# Side-chain replacements in a minibinder against an AbiEii/AbiGii family nucleotidyl transferase

The surface covered by the binder combined helical segments with a neighbouring loop, and presented nonpolar side chains alongside several acidic ones. It belonged to a nucleotidyl transferase AbiEii/AbiGii toxin family protein from Actinomycetes, of which the sequence shown may be a single domain. All structures and outcomes described here were computed, and none of the binders was made or assayed.

Target sequence: MEIGPVVHLDDVAGGKVEALFTRAEVRDLIDVDALLNAGRFTRERLLDLASSRDLGFDHAVFAQMLSALELYPDDEFLAYGLSERDVHRLRSRFYDWQSELSDK

Starting binder sequence: NKEEEEDIKILEKLWKKVEKIAESGDPEEAKEALKAAEEMLEEVENSSGDHKFRLMLKLELYMLIHRLRKALAEMAAQ

On the target, the site comprised helical residues E18 and F21 to R23 with the adjoining A24, the loop from D54 to D58, and a helical face running from V61 to L71. The 78-residue binder lay against it through its third helix. Each step made one replacement in the binder and was compared with the baseline, the best design up to that point.

## Step 1: L59P

Binder L59, which rested against target M65 and A68, was replaced by proline. The replacement was predicted to be severely damaging, and the variant could not be placed reliably on the target. Proline lacks a backbone amide hydrogen, so it probably distorted the contacting helix as well as removing a nonpolar contact.

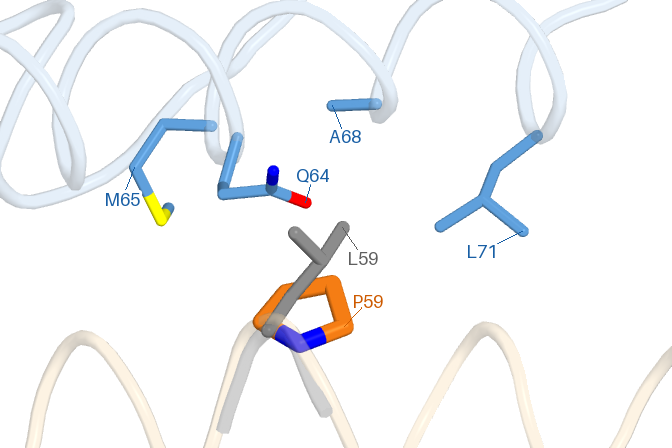
L59P near target Q64, M65, A68 and L71, with the variant laid onto the baseline pose; in close-ups the old side chain is gray, the new one orange and target residues blue. Each close-up shows one of several predicted models, with close polar atoms joined by dashes; the description keeps to bonds found in a majority of the models.

## Step 2: K70R

Binder K70 formed a salt bridge with target E18 and lay against target D54. With arginine in its place, the design ranked about the same, and the lysine was kept. R70 retained the salt bridge but not the D54 contact, suggesting that either long, basic side chain could serve at this acidic spot.

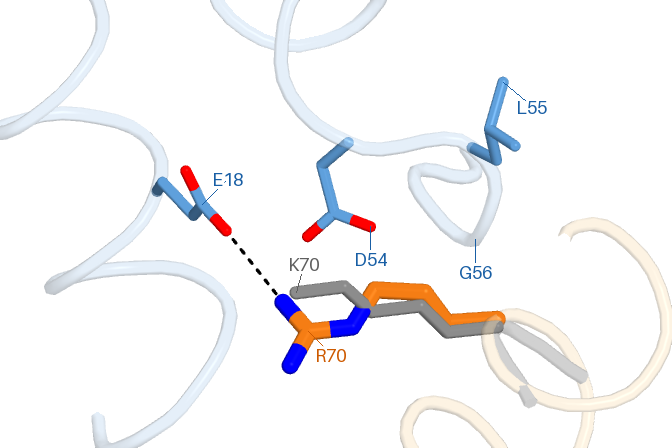
K70R with target E18, D54, L55 and G56.

## Step 3: L59E

Glutamate was substituted for binder L59, the leucine contacting target M65 and A68. By the model, this variant was far less likely to bind, and no dependable arrangement of the complex emerged. Glutamate is comfortable in a helix, so the likely cost was a charge pressed against a nonpolar patch. Together with the proline result, this pointed to a need for a hydrophobic, helix-compatible residue.

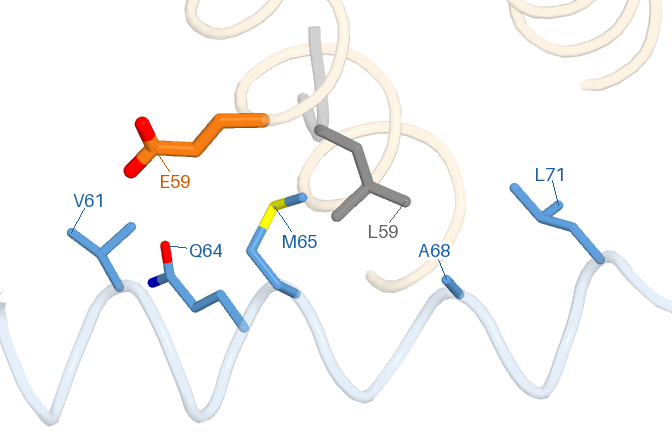
L59E with target V61, Q64, M65, A68 and L71.

## Step 4: L55H

Binder L55, nestled against target S67, E70 and L71, was changed to histidine. The design ranked far worse, and its position on the target became uncertain. A flat, polar imidazole was probably a poor substitute for the branched hydrocarbon that had met target L71.

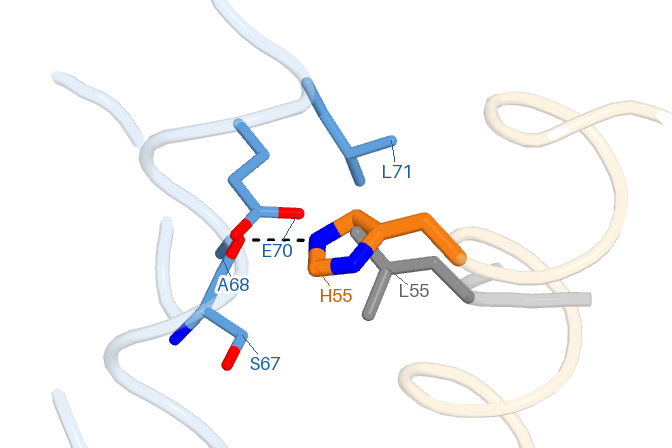
L55H with target S67, A68, E70 and L71.

## Step 5: L55N

The same binder leucine, with its contacts to target S67, E70 and L71, was exchanged for asparagine. A large loss was predicted, with no well-defined binding mode. Asparagine resembles leucine in outline but is polar and forms helices less readily, so a roughly similar shape appeared insufficient.

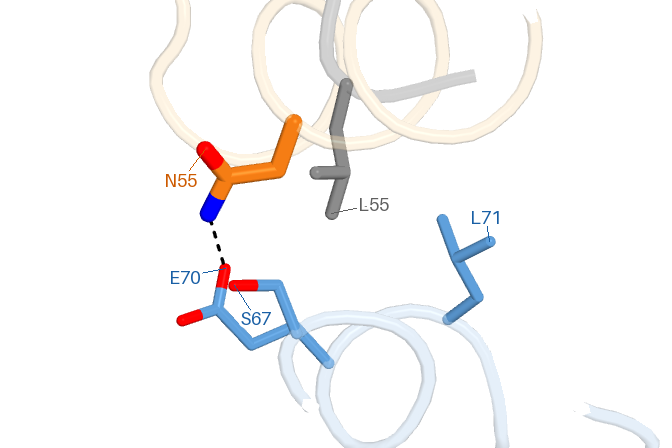
L55N with target S67, E70 and L71.

## Step 6: H51R

Arginine replaced binder H51, a hydrogen-bond partner of target E70. This was predicted to be tolerated, without a clear gain, and the baseline was unchanged. R51 formed a salt bridge with the same glutamate. At the edge of the interface, where water competes for charged groups, the ion pair may have been worth no more than the hydrogen bond.

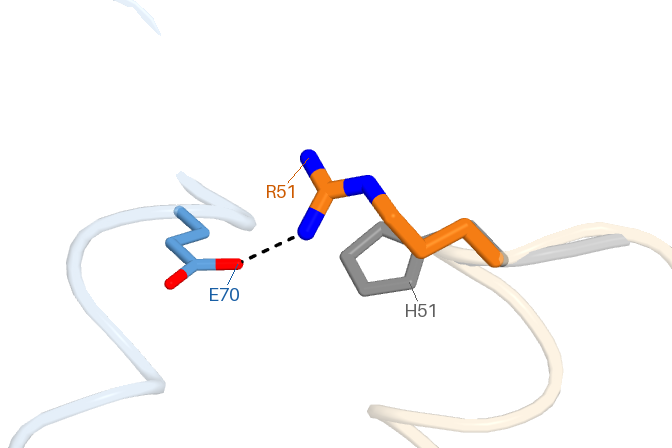
H51R with target E70.

## Step 7: R69E

Binder R69, which had no persistent contact with the target, was changed to glutamate. The variant ranked worse and could not be positioned with confidence. No lost contact accounted for this. Target D58 was nearby, however, and reversing the charge may have introduced repulsion from the acidic loop.

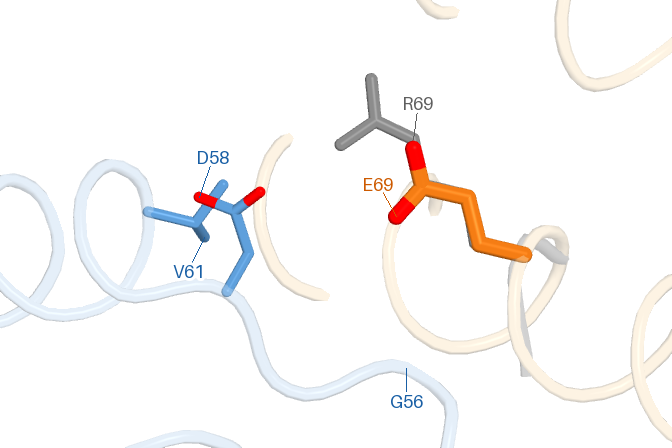
R69E near target G56, D58 and V61, with the variant laid onto the baseline pose.

## Step 8: K52P

Proline was introduced in place of binder K52, which only grazed target E70 and L71. The model judged the variant less likely to bind. P52 still brushed L71, and the small change in contacts explained little. Proline may instead have perturbed the early part of the third helix, between binder H51 and L55.

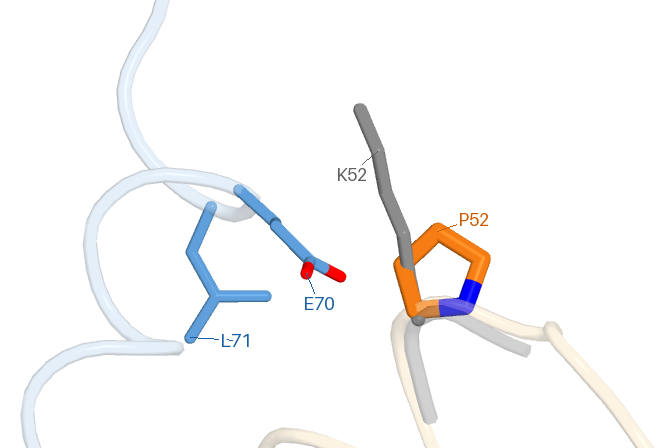
K52P with target E70 and L71.

## Step 9: M63R

Binder M63, which lay against target R23 and M65, was replaced by arginine. The replacement was predicted to be strongly advantageous, and the variant became the baseline.

R63 kept the contact with M65 and added hydrogen bonds to the backbone of target T22 and R23. These residues sit where a target helix gives way to a loop, a setting that often leaves carbonyl oxygens available to a positively charged donor. Arginine could plausibly satisfy them with its guanidinium group while its aliphatic stem took over part of the role of methionine.

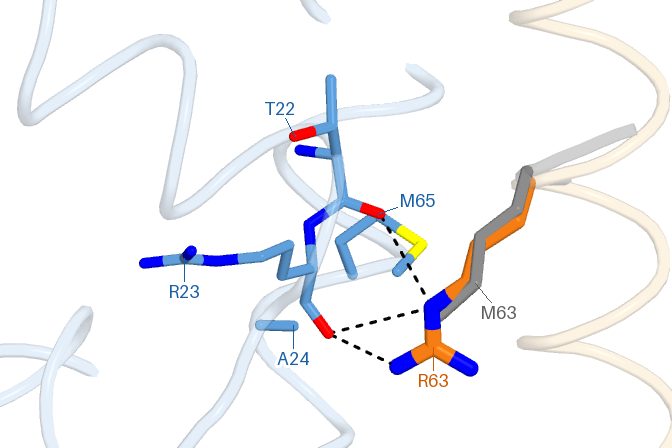
M63R with target T22, R23, A24 and M65.

## Step 10: E3M

In the binder's first helix, E3 made no sustained contact with the target and was changed to methionine. The ranking was essentially unchanged, and the replacement was not carried forward. M3 also stayed clear of the target. Binder R63 gained a contact with target T22 in this model, but that distant adjustment brought no evident benefit.

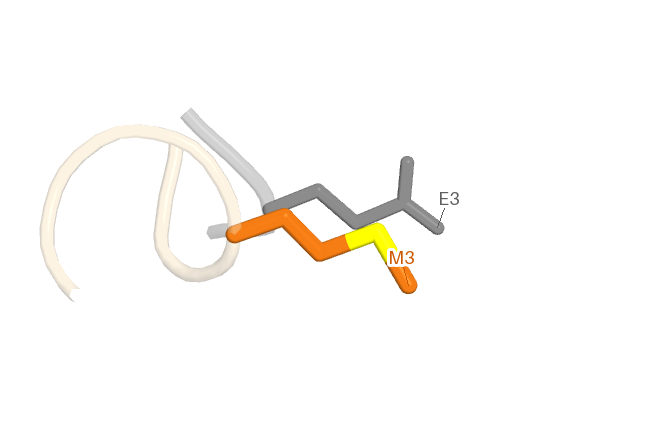
E3M, with no target residue close enough to be drawn.

## Step 11: E74D

Binder E74, in marginal contact with target L55, was shortened to aspartate. This was predicted to be damaging. D74 had no stable contact with the target, and binder K70 no longer leaned on target D54. Because K70R had shed that D54 contact without penalty, its loss was an incomplete explanation; the lower helix propensity of aspartate may have contributed.

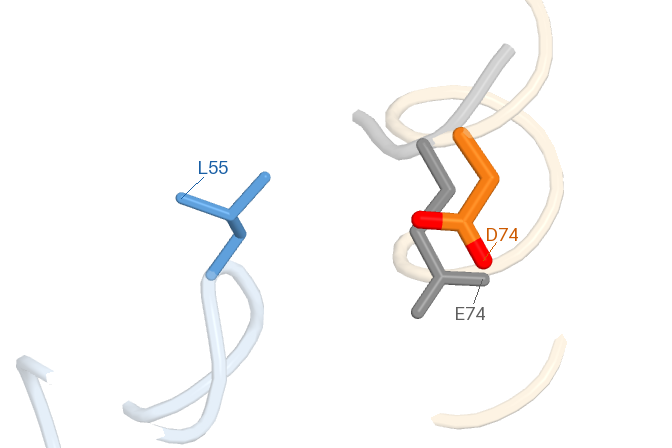
E74D with target L55.

## Step 12: R63F

Phenylalanine replaced binder R63, which hydrogen-bonded to the backbone of target T22 and R23 and touched target M65. The variant was much less likely to bind, by the model, which found no convincing placement for it. The rigid ring offered neither charge nor hydrogen-bond donors, and may have fitted poorly where flexible side chains had been accommodated.

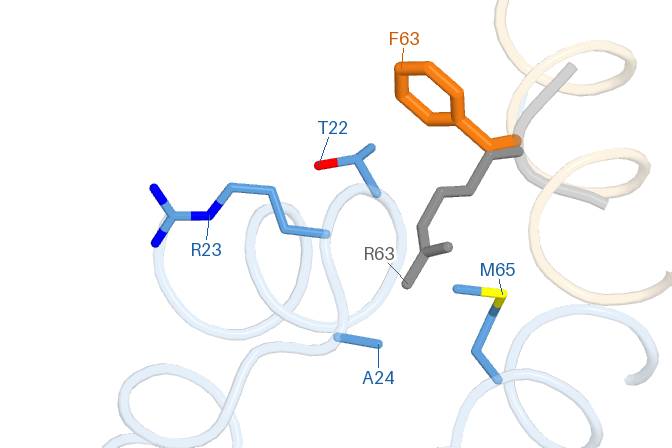
R63F with target T22, R23, A24 and M65.

## Step 13: R63Q

Binder R63, with its backbone hydrogen bonds to target T22 and R23 and its contact with target M65, was next changed to glutamine. The design ranked far worse. Q63 nevertheless bonded to the backbone of both residues and lay against T22 and M65, so the contacts alone did not explain the drop. The result suggested that positive charge, absent from glutamine, methionine and phenylalanine alike, mattered more than hydrogen bonding as such.

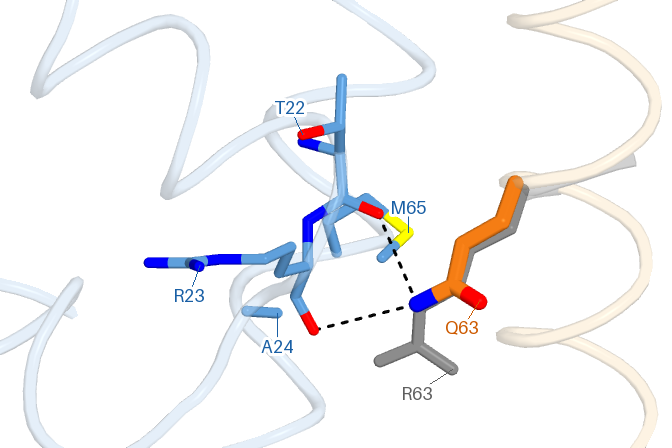
R63Q with target T22, R23, A24 and M65.

## Step 14: K58Y

Binder K58, hydrogen-bonded to target Q64 in the starting complex, was replaced by tyrosine. The predicted damage was large, and the binder had no reliable orientation on the target. A bulky ring may have crowded Q64, or the lost positive charge may have mattered on this acidic surface. A single variant could not separate these possibilities.

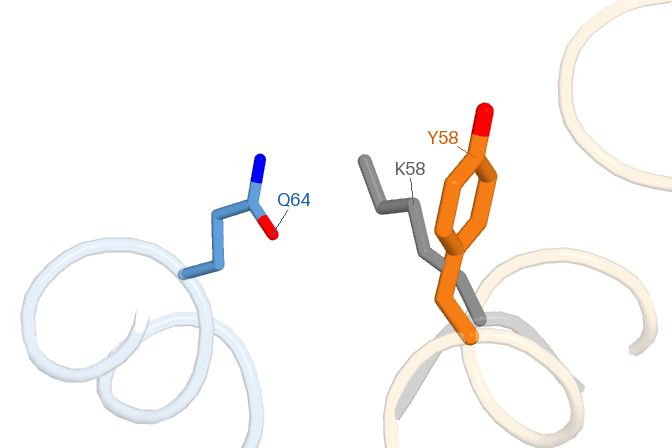
K58Y with target Q64.

## Step 15: L55F

Phenylalanine was substituted for binder L55, the residue seated on target S67, E70 and L71. This variant ranked far below the baseline, and its docking was poorly defined. Hydrophobicity alone was apparently not enough. Taken with histidine and asparagine, the result implied a preference for both the nonpolar character and the compact, branched shape of leucine.

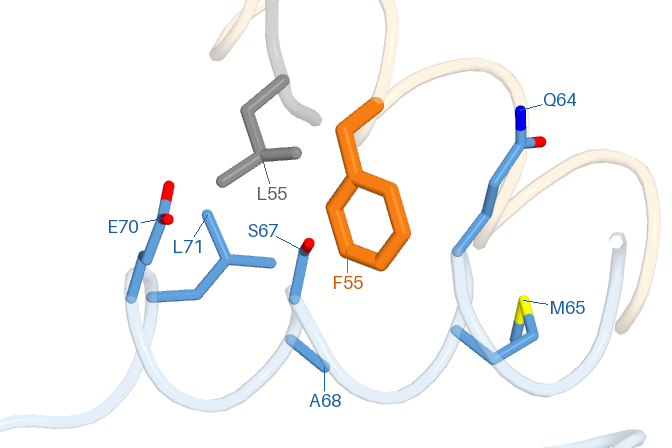
L55F with target Q64, M65, S67, A68, E70 and L71.

## Step 16: R63K

Lysine took the place of binder R63, the arginine touching target M65 and bonded to the backbone of target T22 and R23. The model found the two designs about equally likely to bind, and arginine was retained. K63 lay against T22, R23 and M65 and kept a hydrogen bond to the R23 backbone. It made fewer kinds of hydrogen bond than glutamine had, yet fared much better, supporting the inference that a long, positively charged side chain was the main requirement.

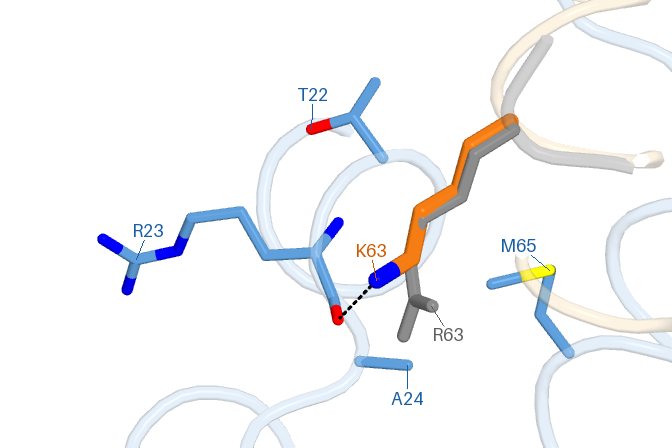
R63K with target T22, R23, A24 and M65.

## Step 17: M56E

Binder M56, which made only glancing contact with target L71, was changed to glutamate. The design ranked better and was adopted as the baseline, with R63 still in place. E56 settled more fully against L71, and no salt bridge or hydrogen bond to the target appeared. Its methylene groups may have covered the leucine while the carboxylate remained in water, although the contacts only partly explained the gain.

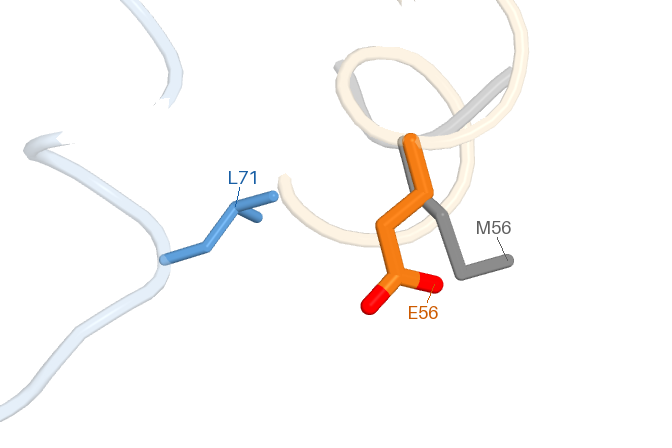
M56E with target L71.

## Step 18: A77L

Near the binder's C-terminus, A77 had no consistent contact with the target and was enlarged to leucine. The replacement was predicted to be neutral and was not kept. L77 reached target L55, which binder A73 already touched. Extra nonpolar contact at this peripheral site seemed to add little.

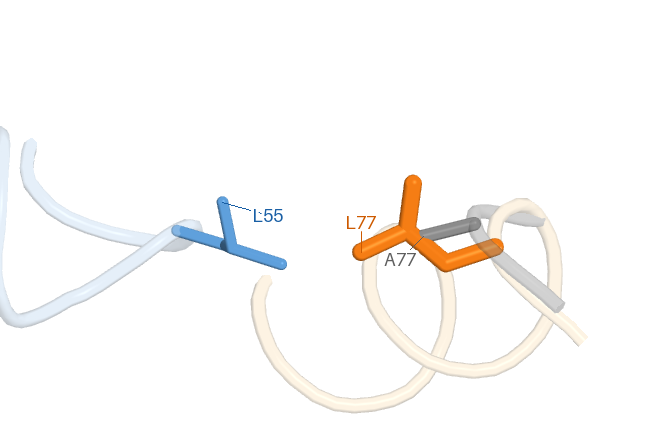
A77L with target L55.

## Resulting design

The best design overall carried M56E/M63R and ranked far better than the starting binder. M63R supplied the large improvement, and M56E added a further one.

Final binder sequence: NKEEEEDIKILEKLWKKVEKIAESGDPEEAKEALKAAEEMLEEVENSSGDHKFRLELKLELYRLIHRLRKALAEMAAQ

Its interface was predicted with confidence. Binder R63 touched target T22 and M65 while keeping its backbone hydrogen bonds, and binder K70 lay against target D54 and G56. The initial salt bridge from binder K70 to target E18 and the hydrogen bond from binder K58 to target Q64 were not among the steady contacts of this model.

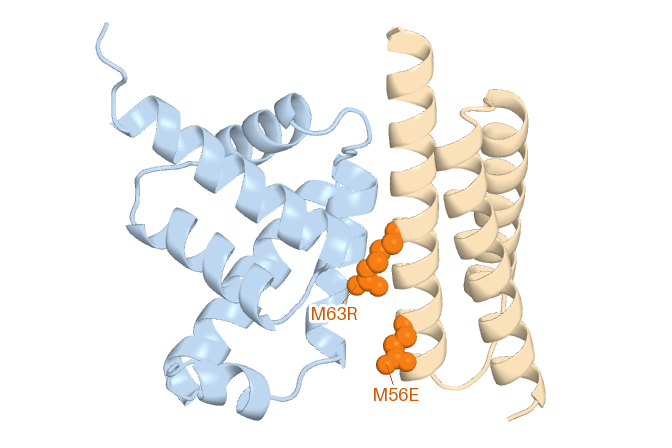
The whole final complex, with the target in pale blue, the binder in pale orange and the side chains that differ from the start as orange spheres.

## What the predictions favored on this target

The predictions favored an intact helix presenting two leucines: binder L55 against target S67, E70 and L71, and binder L59 against target M65 and A68. At binder position 63 they favored a long, positively charged side chain, arginine or lysine, reaching the target backbone around T22 and R23. Glutamate was preferred to methionine at binder position 56, beside target L71.

The ends of the interface allowed more choice, accepting histidine or arginine at binder position 51, lysine or arginine at 70, and alanine or leucine at 77. Binder Y62 on target V61 and Q64, binder H66 on target F21, D54 and G56, and binder A73 on target L55 were present in both the starting and final complexes. They were never varied, so their requirements remained unknown.

The predictions argued against proline at binder positions 52 and 59, a polar or aromatic residue at 55, an acidic one at 59, and an uncharged one at 63. K58Y, R69E and E74D were also disfavored, the last two showing that residues with little direct contact could still affect predicted binding.